# Reading the interface of a minibinder against a DUF427 protein

The target is a DUF427 domain-containing protein from Devosiaceae. Its binding site combines strands and loops rich in aromatic residues with a charged stretch near the N-terminus.

Target sequence: MAQQQCLDKDIKIRPAEGRVHVFFDDAEIISSTRALELDEEGCPLRLYIPLEDIRPDLLLDSDTKTTCPYKGEANYFNLRSATATAEDAAWYYPEPCPLVEDIRHHVAFYGDRVRFERSEI

Starting binder: QTELERLMARARRLRARSRPLQALIDAAEAAQGKGNPRARALEAQDAPILEQKLVVRARIMEIMERQQGHPIPQ

Co-folded model of the target and the binder:
């Protein structure tokens, strides 16, 4: 087994302001007031949604795994609605590196697979 | 494998060299505003280290993505 390595990088995590809405196949599938913003040097802003704010039937386990030198091992989900499925559309870090501990129990989505909207609370 | 380990060790060393300079830059900007002459001088000292950090970072990501056969997600 490859040994996990945790390098440092300028990554900041903070609560997202307001309500985050996630749309898949033209339907709102997630509404969360507890999303996190991950601000990683050299990368676009990434939203992380608490797993408990996501209906379990939307997320199918995938066998895909990757290792990030800054965040640790990522597991993936396929996203499934009544009308569509998107392979490996979401990921999470079950055992995140210390630098990004706060993304534990949160799920991120590729921005070309879902559409995000923000609204004020 | 061995190349990846050497690159990771180099990444750690470059960070250790750059961190004190970054702290001094932050302090100078807190005291005298962004882009003041002291901060600019410190940035010039850090610039070649930052260049090497970015090259090493890109190489690490390239090797790991190739070995895994999959992009590494944010």
């Amino acid at each position: 087994m490859a040994q996990q390595q945790c390098l440092d990088k300028d990554i900041k995590i903070r609560p997202a302001e307001g309500r985050v809405h996630v749309f898949f196949d033209d339907a709102e599938i997630i509404s969360s007031t507890r999303a996190l913003e991950l601000d990683e040097e050299g990368c676009p802003l990434r939203l992380y949604i608490p797993l408990e704010d996501i209906r379990p039937d939307l997320l199918l386990d995938s066998d895909t795994k990757t290792t990030c030198p800054y965040k640790g091992e990522a597991n993936y989900f396929n996203l499934r609605s009544a009308t569509a499925t998107a392979e490996d559309a979401a990921w999470y870090y079950p055992e995140p590196c210390p630098l990004v501990e706060d993304i534990r129990h949160h799920v991120a989505f590729y921005g070309d697979r879902v559409r995000f909207e923000r609204s004020e609370i | 494998q061995t190349e990846l380990e050497r690159l990771m060790a180099r990444a750690r060393r470059l960070r250790a060299r750059s961190r004190p300079l970054q702290a001094l830059i932050d302090a100078a900007e807190a005291a005298q505003g962004k882009g003041n002459p002291r901060a600019r001088a410190l940035e010039a000292q850090d610039a070649p280290i930052l260049e090497q950090k970015l090259v090493v970072r890109a190489r690490i990501m390239e090797i790991m993505e190739r070995q895994q056969g999959h992009p590494i997600p944010q």

The 74-residue binder lays helix 1 against target Q5, L7 and D8, and helix 2 across target T66, T67, P69 and Y70. Its C-terminal tail reaches target R46, Y76 and W91. All structures and binding effects here are computational predictions, not laboratory measurements. Each mutant is built on, and compared with, the best binder so far, called the working design.

## 1. Q74→A

The prediction for Q74→A is strongly affinity-reducing. The binder's last residue keeps its backbone hydrogen bonds to target Y48 and K71, but alanine cannot reproduce glutamine's side-chain bonds to target R46 and the P44 backbone. Those bonds probably anchor the tail.

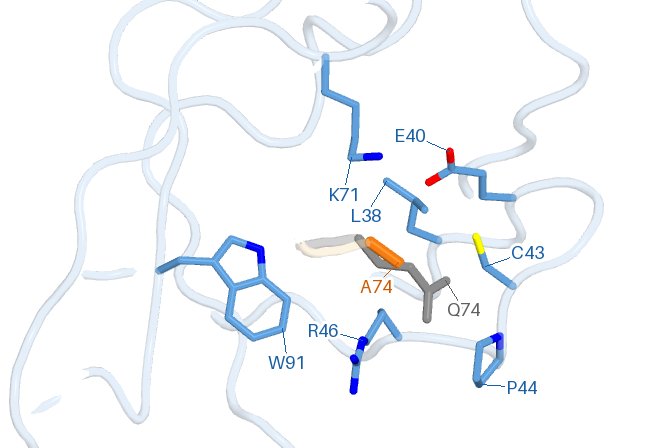
Q74→A near target P44, R46 and K71, with the old side chain gray, the new one orange and target residues blue. Each close-up shows one of several predicted models, with close polar atoms joined by dashes; the text goes by what most predictions agree on, which may be fewer bonds.

## 2. M64→L/Q68→Y

Given M64→L/Q68→Y in helix 2, the model expects greatly diminished binding. Leucine holds target P69 but loses T67, while tyrosine bonds to T67 without retaining glutamine's bond to its backbone. Binder R57 also loses its packing and salt bridge, suggesting a wider disturbance that either substitution could cause.

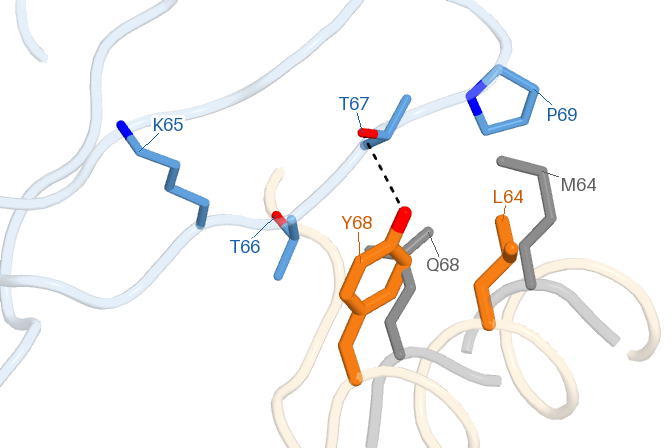
M64→L/Q68→Y beside target T66, T67 and P69.

## 3. M64→H/Q74→K

The M64→H/Q74→K pair severely compromises predicted affinity. The model cannot place this mutant reliably, so its contacts are unknown. Histidine may be too polar for methionine's spot on target P69, and lysine would bring a positive charge toward target R46.

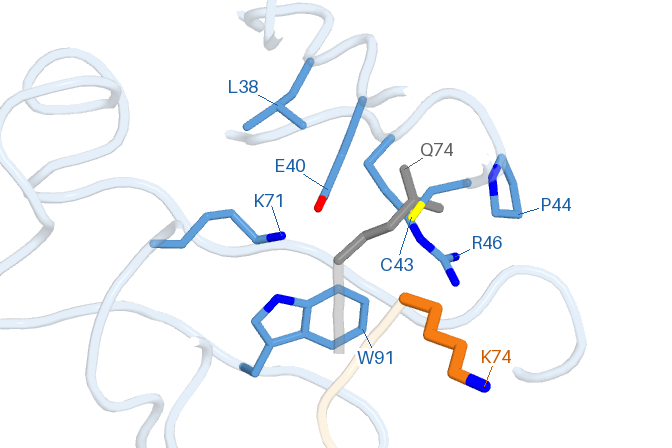
Q74→K with target C43, P44 and R46.

## 4. I60→A/P73→A

The I60→A/P73→A change seems to hurt modelled binding badly, leaving no dependable complex. Binder I60 only grazes the target beforehand, whereas P73 rests on target Y76 and W91. Losing that rigid ring against aromatics is a plausible cause, though it is not tested alone.

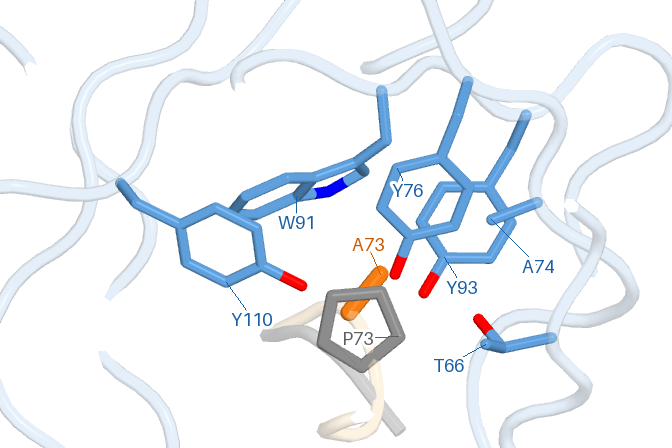
P73→A among target Y76, W91 and Y93.

## 5. M8→F/R12→A

With M8→F/R12→A in helix 1, the binder is predicted to underperform the working design. Phenylalanine preserves methionine's packing against target Q5 and L7. Alanine gives up arginine's hydrogen bond to Q5 and its contact with L7, making it the likelier culprit.

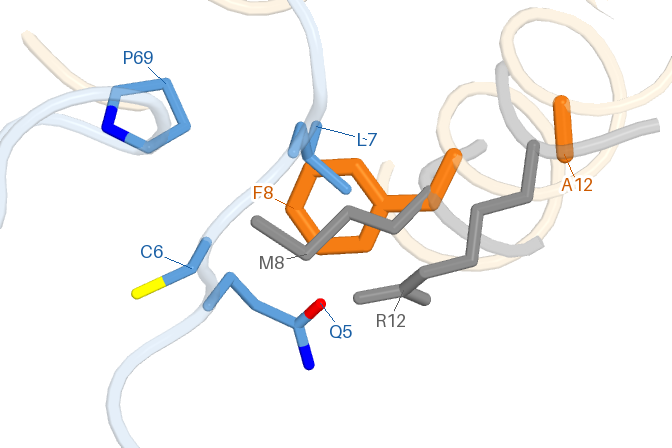
M8→F/R12→A next to target Q5 and L7.

## 6. R12→Q/R57→I

After R12→Q/R57→I, the binder is expected to bind far more loosely, and its placement is uncertain. Isoleucine cannot keep binder R57's salt bridge from helix 2 to target E41, and the shorter glutamine may fall short of target Q5 and L7.

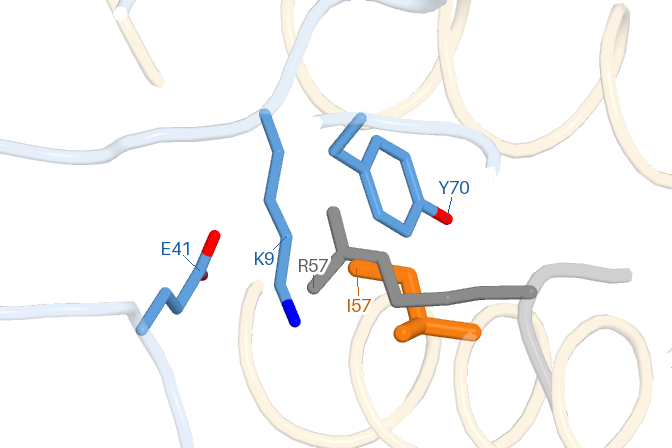
R57→I with target K9, E41 and Y70.

## 7. R57→K/I72→V

R57→K/I72→V is computed to be sharply affinity-reducing, with no trustworthy arrangement to inspect. Both substitutions are conservative, but lysine lacks arginine's flat end group for lying against target Y70. Valine offers less bulk where the tail meets target T67 and C68. Either could matter.

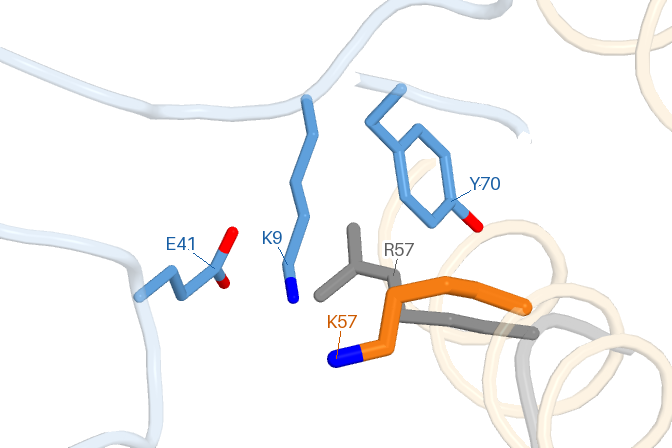
R57→K beside target K9, E41 and Y70.

## 8. M8→F/R15→K

Given M8→F/R15→K, the model expects improved binding, and both enter the working design. Binder F8 still touches target Q5 and L7, while K15 packs against target D8 without arginine's salt bridge. The contacts do not explain the gain, although an aromatic ring may cover L7 better.

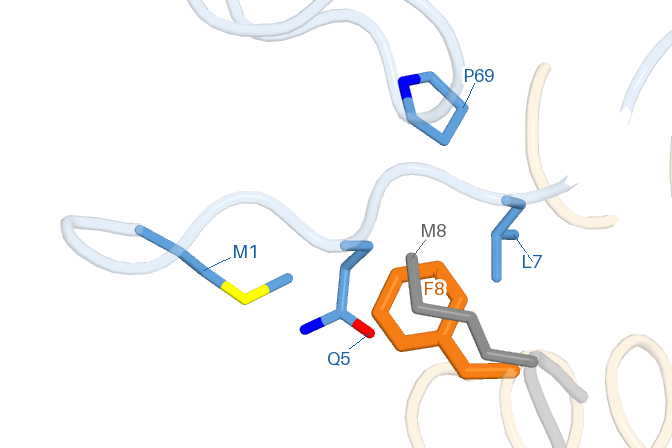
M8→F near target Q5, L7 and P69.

## 9. H70→L/Q74→R

The H70→L/Q74→R pair is predicted to compromise affinity heavily, and no reliable binding mode emerges. In the working design, binder H70 lies against target T64, T66 and Y76. Leucine may fit there poorly, and arginine at the binder's tip could repel target R46.

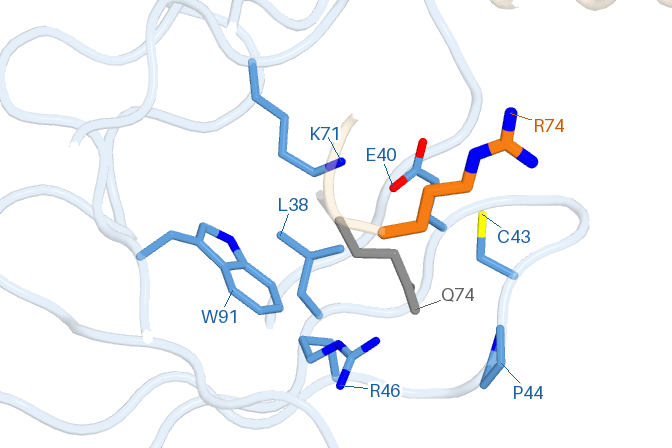
Q74→R with target P44, R46 and K71.

## 10. A11→S/I72→A

In the model, A11→S/I72→A seems to hurt a great deal. Binder position 11 only brushes target L7 either way. Shrinking I72 keeps contact with target C68 but loses T67, and binder R12 lets go of target Q5 and L7. Both ends of the interface may therefore suffer.

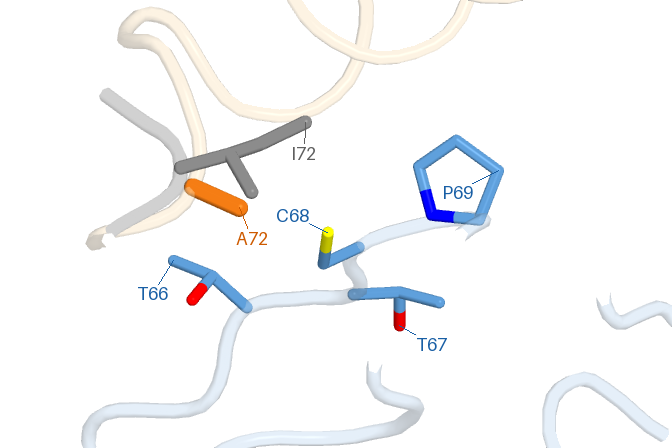
I72→A alongside target T67 and C68.

## 11. Q68→R/P73→H

With Q68→R/P73→H in place, predicted binding falls far below the working design's, and the bound geometry is unresolved. The pair removes both the amide that bonds to target T67's backbone and the proline seated on target Y76 and W91. Larger replacements may not fit.

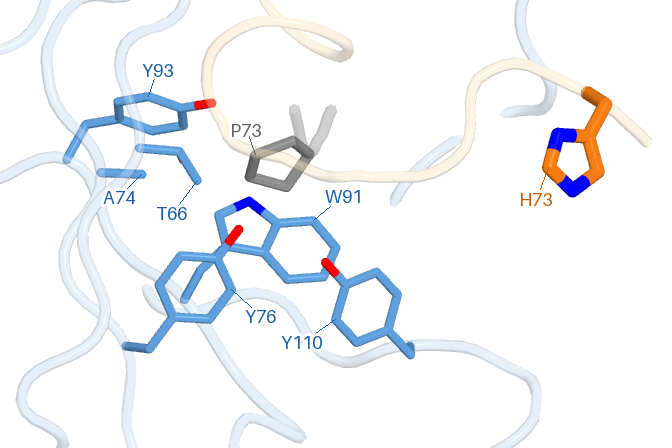
P73→H, overlaid on the earlier design's pose, near target Y76, W91 and Y93.

## 12. R12→N/P71→R

After R12→N/P71→R, modelled binding is much looser. Asparagine hardly reaches target L7 and loses the hydrogen bond to target Q5. Binder position 71 only skims the target as either residue, so any cost there may come from losing proline's stiffening of the tail.

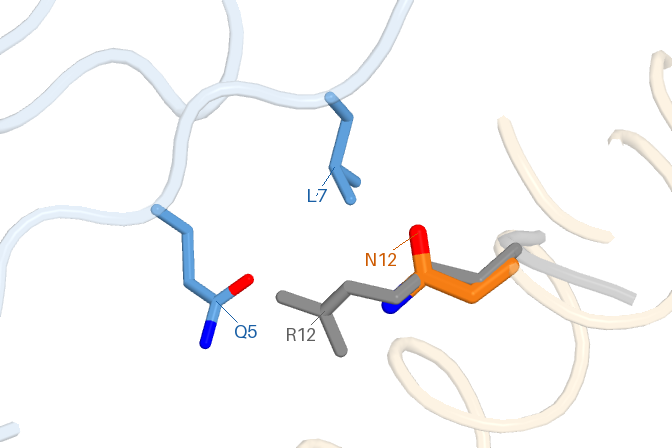
R12→N with target Q5 and L7.

## 13. H70→F/Q74→L

The computed verdict on H70→F/Q74→L is strongly affinity-reducing, without a credible docked structure. Leucine is close to glutamine in size but, like alanine, cannot make side-chain hydrogen bonds to target P44 and R46. The phenylalanine's effect cannot be separated out.

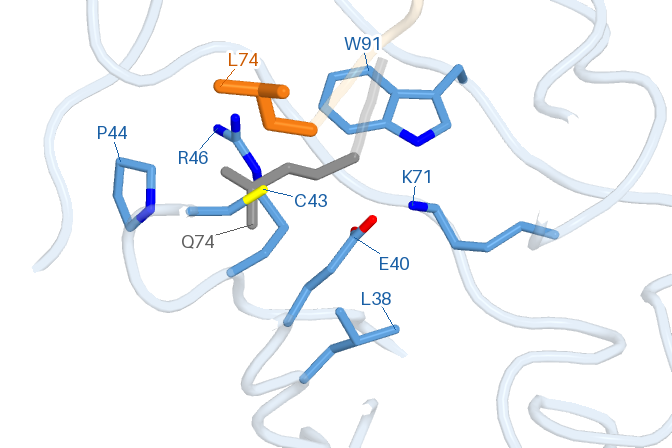
Q74→L among target C43, P44 and R46.

## 14. F8→W/A11→L

Given F8→W/A11→L, the model expects much weaker binding and cannot settle on an orientation. Both binder positions face target L7, so enlarging them together may overcrowd this side of helix 1.

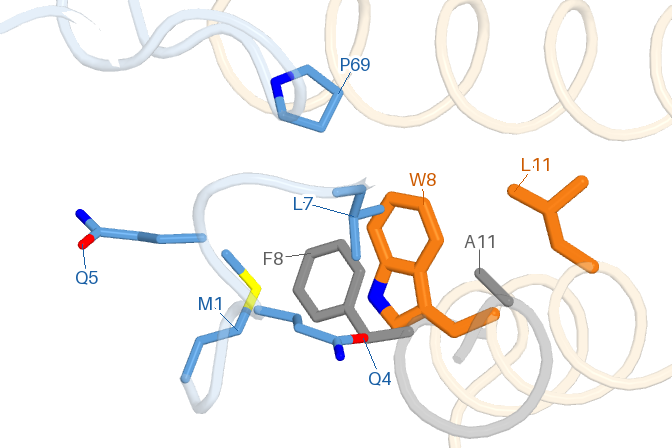
F8→W/A11→L around target Q5, L7 and P69.

## 15. Q22→R/R57→H

The Q22→R/R57→H pair boosts predicted affinity, and both are carried forward. Histidine keeps the packing against target K9 and Y70, gives up the E41 salt bridge and gains a hydrogen bond to Y70. It also removes arginine's positive charge beside K9. Nearby, binder L54 and M61 pick up target E41 and Y70, respectively.

Binder R22, in helix 1, makes no consistent contact. H57 is thus the more obvious explanation, but neither substitution is tested alone.

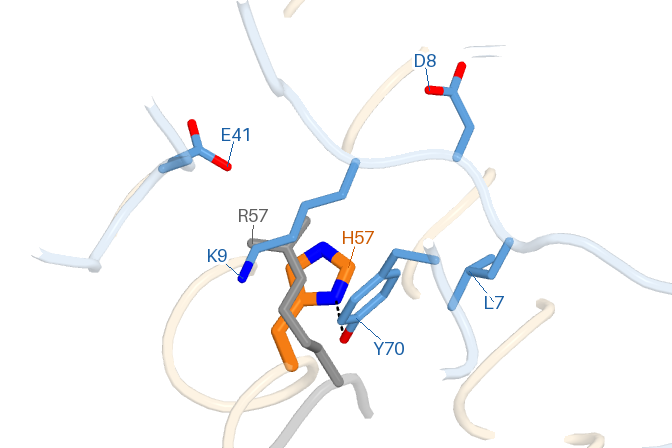
R57→H with target K9, E41 and Y70.

## 16. K15→R

The K15→R reversion seems to help predicted binding and is kept. In this background, both side chains touch target D8 and form a salt bridge with D10, but arginine also packs against target K9, probably thanks to its broader head. This hints that F8 drove the gain in mutant 8, although the background has since changed.

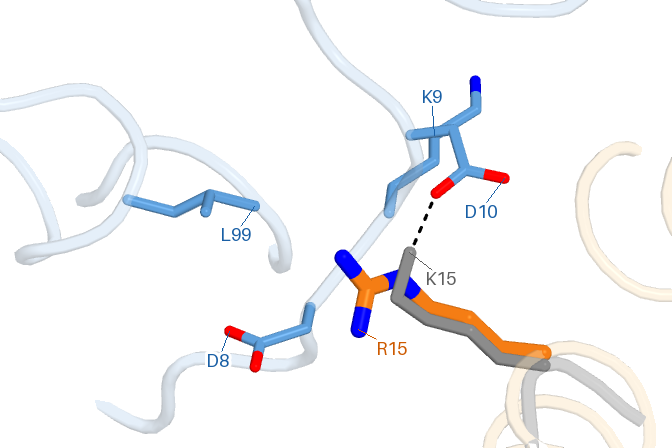
K15→R beside target D8, K9 and D10.

## 17. A11→S/D26→A

With A11→S/D26→A in helix 1, the binder is predicted to trail the working design by a wide margin. Binder A11 now packs against target L7, and polar serine weakens that contact. D26→A removes only a glancing approach to target K12. Binder R15 and K53 also lose their salt bridges to target D10, so either substitution may shift how the helices sit.

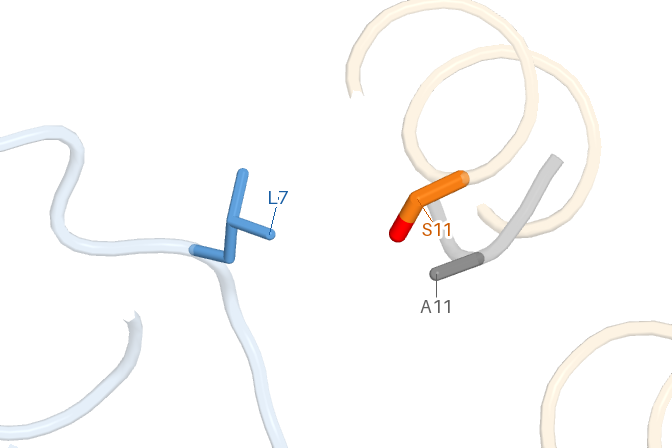
A11→S next to target L7.

## The resulting design

Mutant 16 is the best overall. It differs from the start by M8→F/Q22→R/R57→H and is predicted to bind far better, with a confidently modelled interface.

Final binder: QTELERLFARARRLRARSRPLRALIDAAEAAQGKGNPRARALEAQDAPILEQKLVVHARIMEIMERQQGHPIPQ

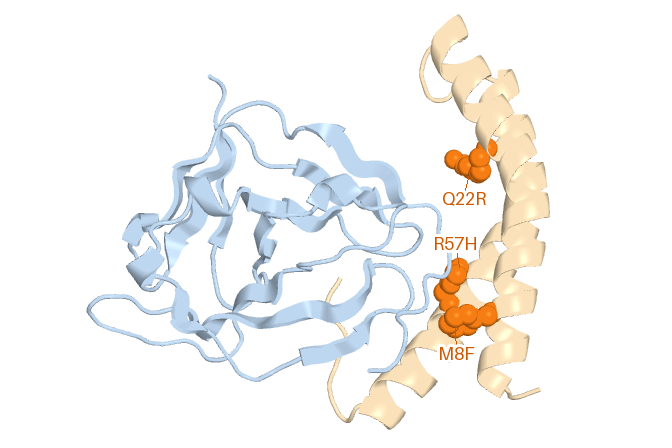
The whole final complex, with the target pale blue, the binder pale orange and side chains that differ from the start as orange spheres.

## What this target wants

The predictions favor an intact binder tail: H70 and P73 against the target's aromatic patch, a full-sized hydrophobic I72 on target T67 and C68, and the Q74 amide bonding to target P44 and R46. Evidence is most direct for Q74, since the others change only in pairs.

On helix 2, they favor H57 hydrogen bonding to target Y70 without a full positive charge beside K9. Hydrophobic binder residues I60, M61 and M64 surround target P69, and binder Q68 bonds to the target's T67 backbone. On helix 1, they favor aromatic F8, small A11 and long R12 around target L7, with binder R15 reaching the target's acidic D10.

The changes to avoid, on these predictions, are trimming the tail's side chains, replacing its terminal amide with a positive or nonpolar group, shortening binder R12, and crowding or adding polarity to the small contact at target L7.